Biochemist: The target is a ParB-like nuclease from Pseudomonadota: MSTPPLISSQRYLNRDVIAKKVAKFKVFVVRTIDLEMRGKLYRIILDGHHNLAAARLIGAEPTWKGPPPKLERLMKGMTTERFAAFMINNLTDSDWYFHDTGQVVEELLAPQL

The starting binder is a nanobody: ELQLVESGGGLVQAGGSLTVSCAASGRTSSIIVWGWSRQAPGKERELVAVITDRGLILYADTVKGRFTISRDNAKNTLYLQMNSLKPEDTAMYYCAALSLYRYWRFYWGQGTQVTVSG

Predicted starting complex, target first:
């Protein structure tokens, strides 16, 4: 069984923040959720993009955690289908892309109404 | 595609000096964070030094004042000058880079061994 592909909608990273994190910390929390969207299972980076970058630069394994409390509260207030639609549309600074290749996740381009 | 190749490791006496190098090939103009980490046997990998393309330089507390990181953009090479070496500096030294070309990508070298005796 393979893990779901890791995706993100945040392409911007601040280089100075990354450098400061690698210099100051040894533990790097990254928050994800596994979610089926339009019939496919993805692993979505929810928070900790700079922590992930810092961990990868020094060859450390991130500390993987689930959704932050604010998102958990939102999830409790909706069906799985509505939450998937919310996530498809909830972009940070770019369309959804596969983290390992940078390629856009084509089936997630059209918004969900 | 970017490749990183470390060199310059070896055996050195305590109190001595050594420079390790990390040559980058391929598309190097997009490196925004470049640095050195090290791993001693049985220990976790730790930061040594990092430099950004904006000129920010940061060191681990354990090497401040003894080690100097520098970048030669004309040669696409990162250096680590190590002075006043101690047996505790014995480790495999790894070069790593974050590149930003349309999206952020990470590159790692295979490492170069530094052994400090005495």
């Amino acid at each position: 069984m393979s893990t779901p592909p890791l995706i993100s909608s945040q392409r911007y990273l601040n280089r100075d923040v990354i450098a400061k994190k690698v210099a100051k910390f040894k533990v790097f929390v990254v928050r994800t959720i596994d979610l089926e969207m339009r019939g496919k299972l993805y692993r979505i980076i929810l928070d900790g993009h700079h922590n992930l970058a810092a961990a990868r630069l020094i060859g450390a394994e991130p500390t993987w955690k689930g959704p932050p409390p604010k998102l958990e509260r939102l999830m409790k207030g909706m069906t799985t289908e509505r939450f998937a639609a919310f996530m498809i549309n909830n972009l940070t600074d770019s369309d959804w892309y596969f983290h390992d290749t940078g390629q856009v996740v084509e089936e997630l381009l059209a918004p969900q109404l | 595609e970017l490749q990183l190749v470390e060199s310059g490791g070896g055996l050195v006496q305590a109190g001595g000096s050594l420079t390790v190098s990390c040559a980058a090939s391929g598309r190097t103009s997009s490196i925004i964070v470049w640095g050195w980490s090290r791993q001693a046997p049985g220990k976790e990998r730790e930061l040594v030094a990092v430099i950004t393309d904006r000129g920010l330089i940061l060191y681990a507390d354990t090497v401040k004042g003894r080690f100097t990181i520098s970048r030669d953009n004309a040669k696409n090479t990162l250096y680590l000058q190590m002075n006043s070496l101690k047996p505790e500096d014995t480790a495999m030294y790894y070069c790593a880079a974050l590149s930003l070309y349309r999206y952020w990508r990470f590159y790692w070298g295979q490492g170069t061994q530094v052994t400090v005796s005495g």

How does it sit?

Structural biologist: Every structure and outcome here is a computational prediction, with nothing measured. Numbering runs sequentially along each chain, without an antibody scheme. CDR1 and CDR2 meet the target's helical stretch from R15 to A23, helped by framework L47. CDR3 and framework W108 cover a second helical patch, the target's A53, R56 and L57, and CDR3 also reaches target loops around R11 and T101.

Biochemist: What does I32V do in CDR1?

Structural biologist: Predicted binding is essentially unchanged. Valine rests against target R15 as isoleucine does, so the extra methyl group seems dispensable. The start remains the incumbent, the best design so far, on which each variant is built and judged.

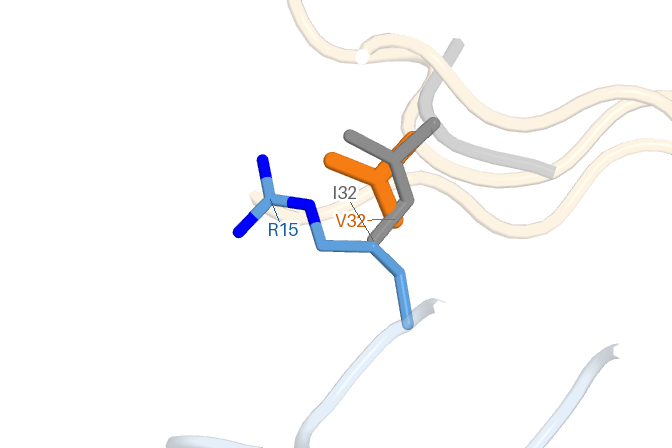
I32V beside target R15, with the old side chain gray, the new one orange and the target blue. Only one of the repeated predictions is pictured each time, with dashes for its possible hydrogen bonds; the text goes by what most predictions agree on, which may be fewer bonds.

Biochemist: And D53E, in CDR2?

Structural biologist: Predicted binding is much weaker. Aspartate forms a salt bridge with target R15, whereas glutamate cannot be placed reliably. The charge is the same, so side-chain length probably matters.

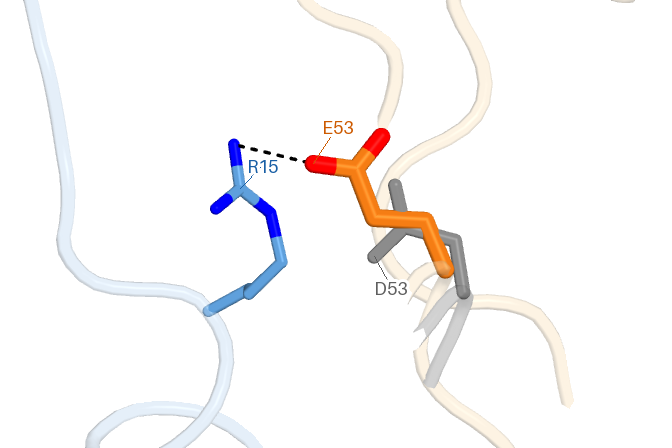
D53E beside target R15.

Biochemist: What about L58E, also in CDR2?

Structural biologist: The modelled interface improves, making this the incumbent. Glutamate keeps leucine's contacts with target A19, K20 and A23, while binder T52 gains a hydrogen bond to target D16. An acid may suit the nearby lysine, though no salt bridge appears.

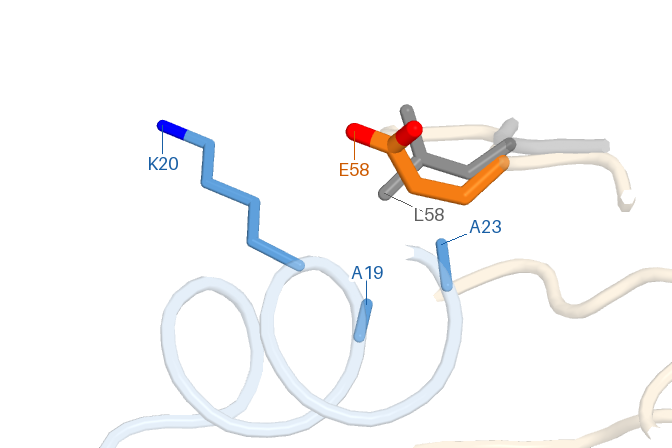
L58E with target A19, K20 and A23.

Biochemist: How does W104P fare in CDR3?

Structural biologist: It comes out ahead in the prediction and joins L58E in the incumbent. Tryptophan hydrogen-bonds to target Y97 and the Q10 backbone, and touches R11, L13, H49, L52, A53 and H99. Proline keeps only R11 and L13, and binder T52 loses its new bond. The contacts don't explain the gain; perhaps proline's ring steadies a useful loop shape.

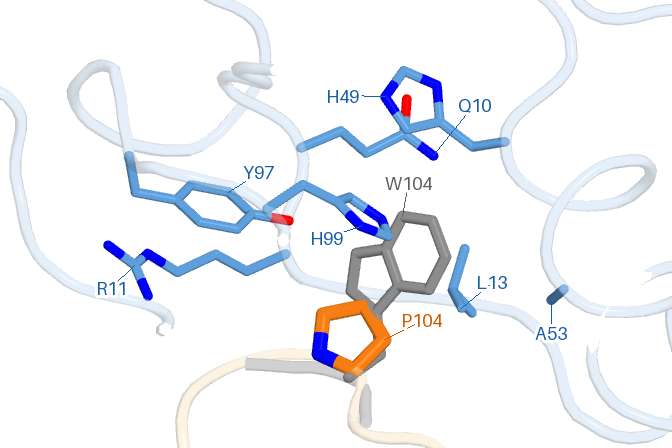
W104P with target Q10, R11, L13, H49, A53, Y97 and H99.

Biochemist: And Y103P next door?

Structural biologist: That variant is expected to be a far weaker binder. Tyrosine lies against target Y97, T101 and G102 and hydrogen-bonds to the T101 backbone. Proline touches only G102, apparently lacking the reach to cover this loop.

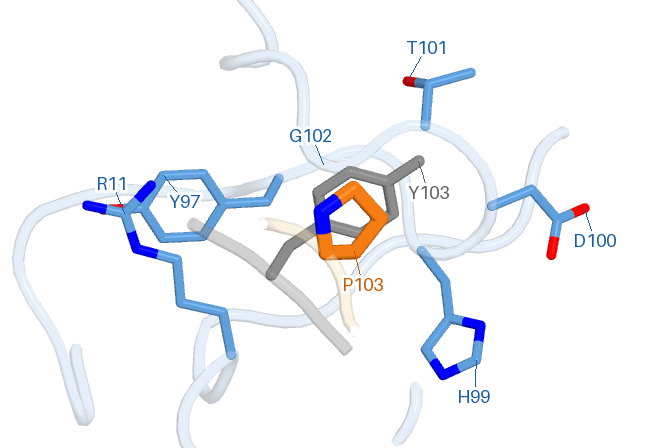
Y103P amid target residues including Y97, T101 and G102.

Biochemist: What happens with P104K?

Structural biologist: Predicted binding is sharply reduced. Lysine keeps target L13 but loses R11, and binder Y103 loses its contact with target Y97 and its backbone hydrogen bond. That fits the idea that proline organizes its neighbours.

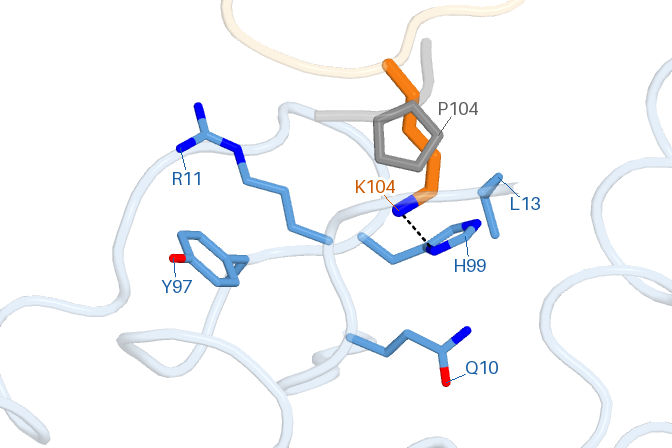
P104K with target Q10, R11, L13, Y97 and H99.

Biochemist: What about R102G, in the same loop?

Structural biologist: It comes out about level in the prediction, so arginine stays. Both residues hydrogen-bond to target R11 through their own backbone, which presumably makes the side chain unimportant.

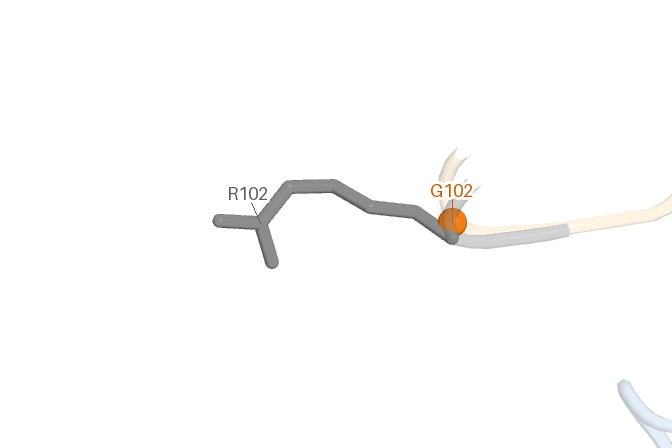
R102G, with no target residue near enough to draw.

Biochemist: And the binder's A97Y, early in CDR3?

Structural biologist: The modelled interface deteriorates. Either residue only grazes target L57, but binder L98 loses its contact with that leucine. The added bulk may disturb the loop without offering anything to the target.

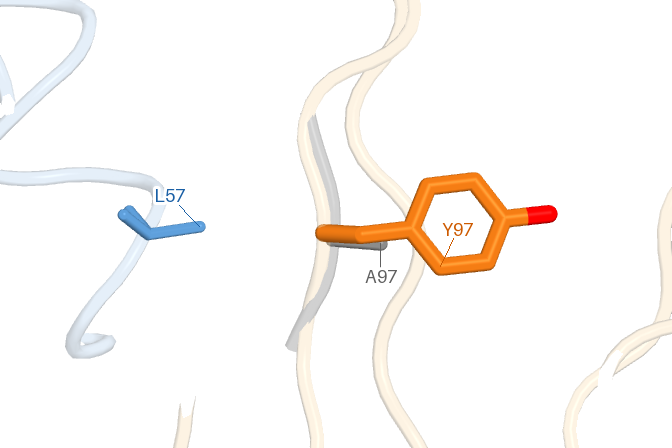
A97Y beside target L57.

Biochemist: Back in CDR2, what does R54Y do?

Structural biologist: Predicted binding is weaker. Tyrosine still leans on target R15 and removes a pairing of positive charges. However, CDR3 contacts shift: some are gained, but binder Y103 loses its hold on target T101, which may outweigh any relief from repulsion.

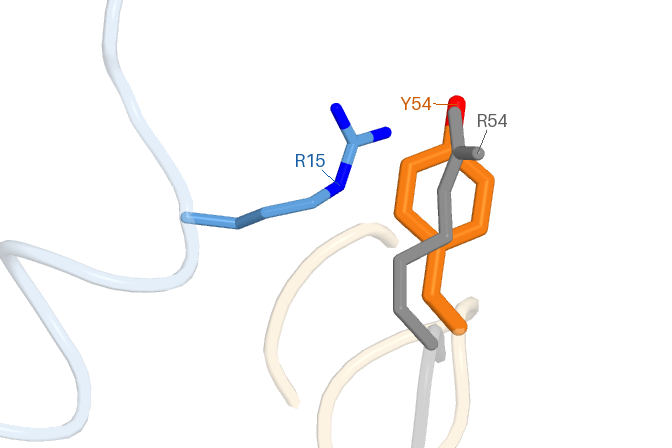
R54Y beside target R15.

Biochemist: How about I32F in CDR1?

Structural biologist: It falls far behind in the prediction. Phenylalanine still meets target R15, but binder Y103 again leaves target T101, now touching the target's R11 and V104. Since valine is tolerated, I suspect the ring is too large and shifts how the binder sits.

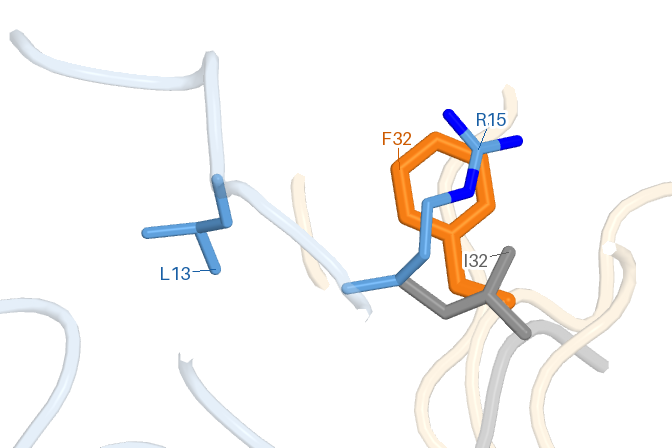
I32F with target L13 and R15.

Biochemist: And L56H in CDR2?

Structural biologist: Predicted binding stays about the same, and leucine is retained. Histidine preserves the contacts with target D16 and K20 and adds a hydrogen bond to D16. That bond may merely repay the cost of removing water from polar groups.

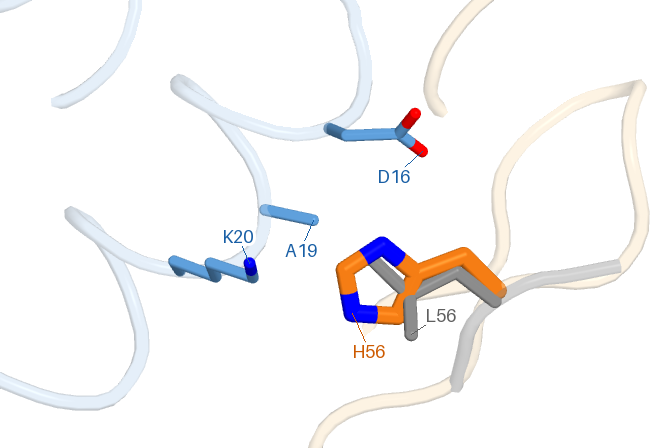
L56H with target D16, A19 and K20.

Biochemist: What does the CDR3 mutation P104F give?

Structural biologist: Much weaker predicted binding. Like lysine, phenylalanine keeps target L13 and loses R11, while binder Y103 parts from target Y97. With tryptophan also behind proline, backbone shape looks more important here than hydrophobic bulk.

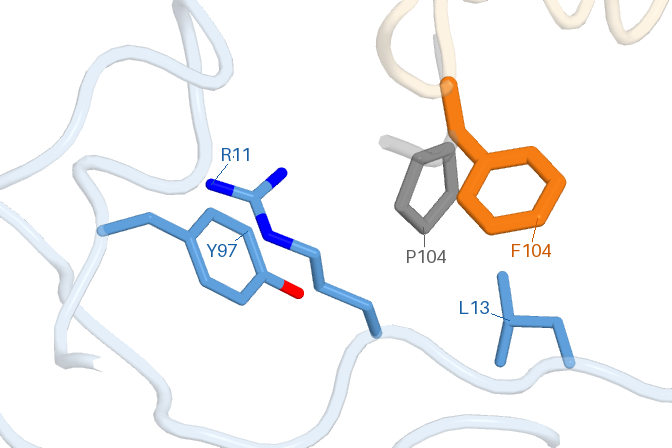
P104F with target R11, L13 and Y97.

Biochemist: And F106V, further along CDR3?

Structural biologist: Predicted binding is improved, and this becomes the incumbent. Phenylalanine contacts target A53 and R56; valine contacts R56 and L57, while binder L98 picks up A53. The smaller side chain may let both residues settle against the helix.

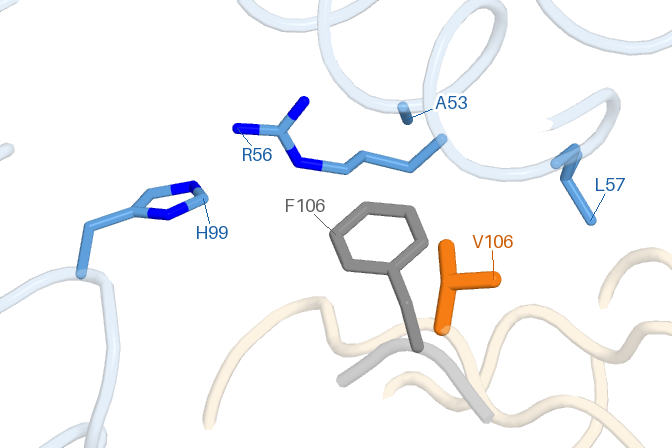
F106V with target A53, R56, L57 and H99.

Biochemist: What about reversing a CDR2 charge with R54E?

Structural biologist: Predicted binding is effectively unchanged, so the incumbent stands. Glutamate turns repulsion from target R15 into a salt bridge, but lies near the negatively charged target D16. The two effects plausibly cancel.

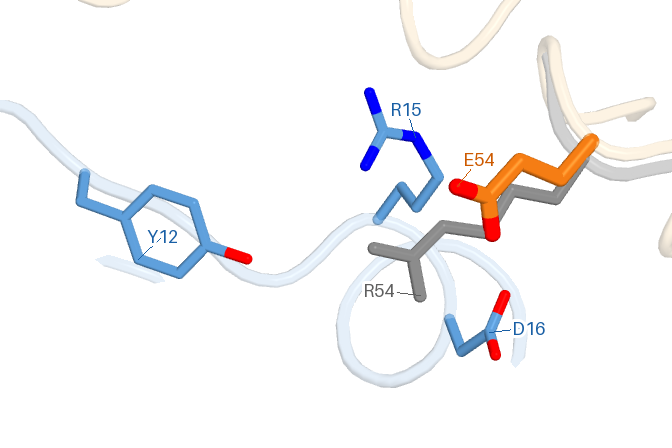
R54E with target Y12, R15 and D16.

Biochemist: And R54T?

Structural biologist: It roughly ties with the incumbent in the prediction and is not kept. Threonine touches target R15 without arginine's charge and hydrogen-bonds to D16. Those contacts look favourable, so they leave the tie unexplained.

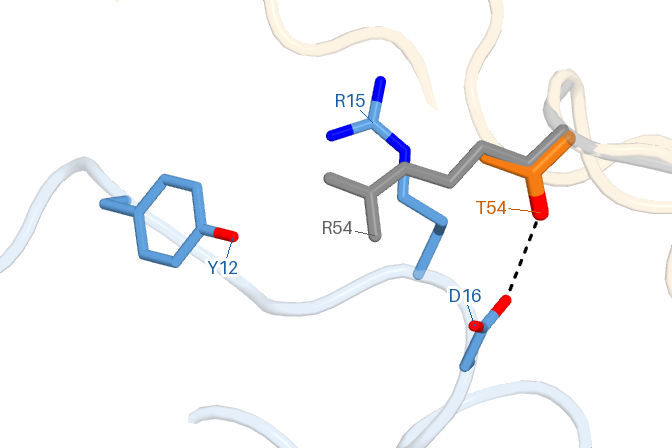
R54T with target Y12, R15 and D16.

Biochemist: How does Y103L fare in CDR3?

Structural biologist: It is expected to be a weaker binder. Leucine still covers target Y97, T101 and G102, but its side chain cannot hydrogen-bond to the T101 backbone. A new bond from binder R105 to the backbone of target D100 apparently fails to compensate.

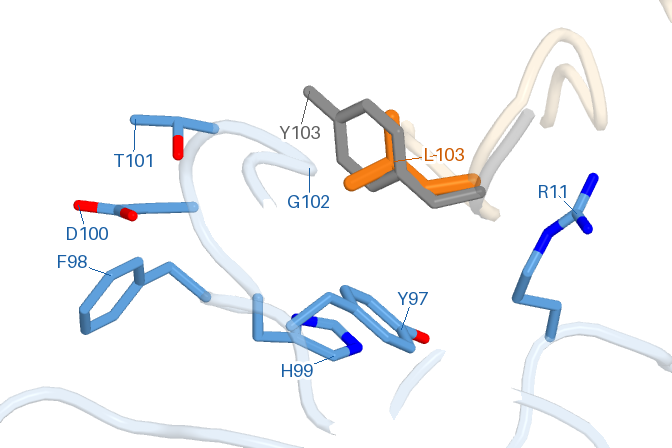
Y103L amid target residues including Y97, D100, T101 and G102.

Biochemist: What about R54S in CDR2?

Structural biologist: There is no appreciable change in predicted binding, and arginine stays. Serine gives up contact with target R15, while both it and binder T52 hydrogen-bond to target D16. This position seems to accept several polar arrangements, though tyrosine fares less well.

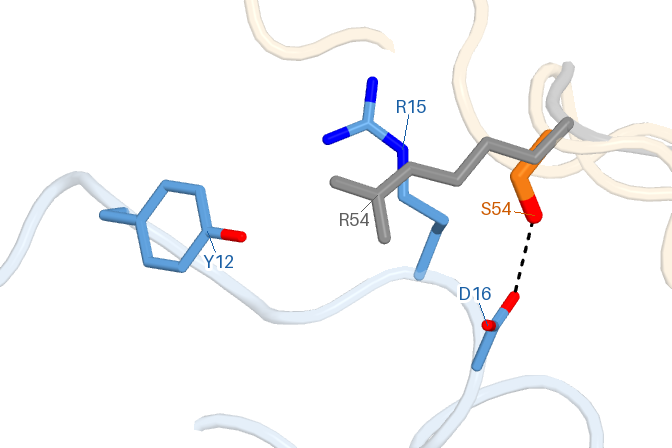
R54S with target Y12, R15 and D16.

Biochemist: And L98V in CDR3?

Structural biologist: The modelled interface is about as good as before, so the incumbent holds. Valine keeps target L57 and trades A53 for I18, while binder E58 loses target K20 and binder V106 loses target L57. Either aliphatic residue seems to serve.

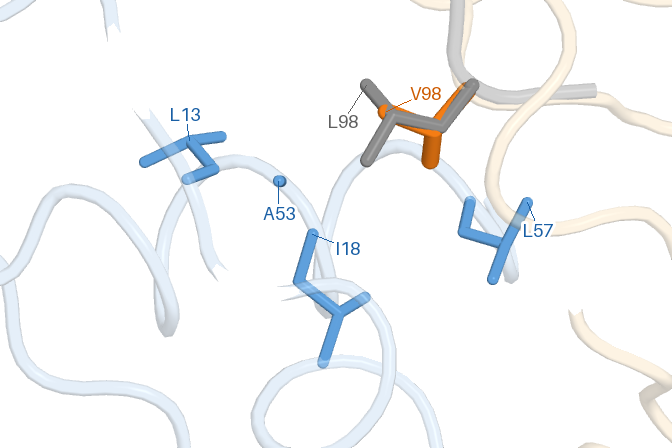
L98V with target L13, I18, A53 and L57.

Biochemist: Which design ranks best overall?

Structural biologist: The one carrying L58E, W104P and F106V. Its interface is confidently modelled, and its predicted binding is far stronger than the start's. Its sequence is: ELQLVESGGGLVQAGGSLTVSCAASGRTSSIIVWGWSRQAPGKERELVAVITDRGLIEYADTVKGRFTISRDNAKNTLYLQMNSLKPEDTAMYYCAALSLYRYPRVYWGQGTQVTVSG

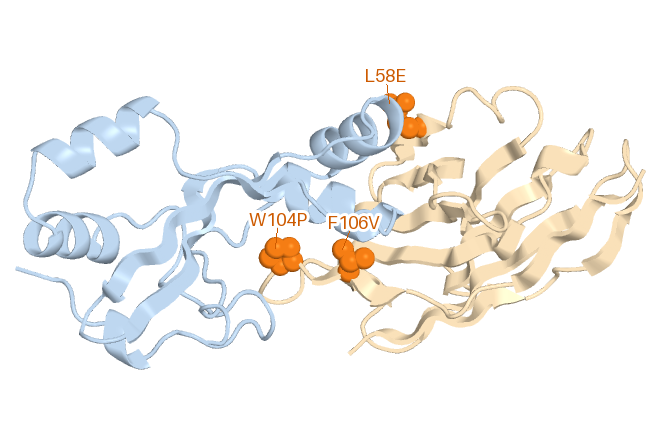
The final complex, with the target pale blue, the binder pale orange and the side chains that differ from the start as orange spheres.

Biochemist: So what does this target want from a binder?

Structural biologist: Around target R15, the predictions favor a short acid, binder D53, and a modest aliphatic residue at position 32. Glutamate at binder position 58 suits the surface around target K20. In CDR3 they favor tyrosine at 103, which both packs and bonds to the target's T101 backbone, and proline at 104, probably for loop shape. Against the target's A53 to L57 patch, they favor valine over phenylalanine at binder position 106, with leucine or valine at 98.

Binder positions 54, 56 and 102 are more forgiving, and extra polar bonds at 54 or 56 bring no predicted gain. The predictions argue against aromatic bulk at binder positions 32, 54, 97 and 104, lysine at 104, a longer acid at 53, and replacements for Y103 that give up its hydrogen bond.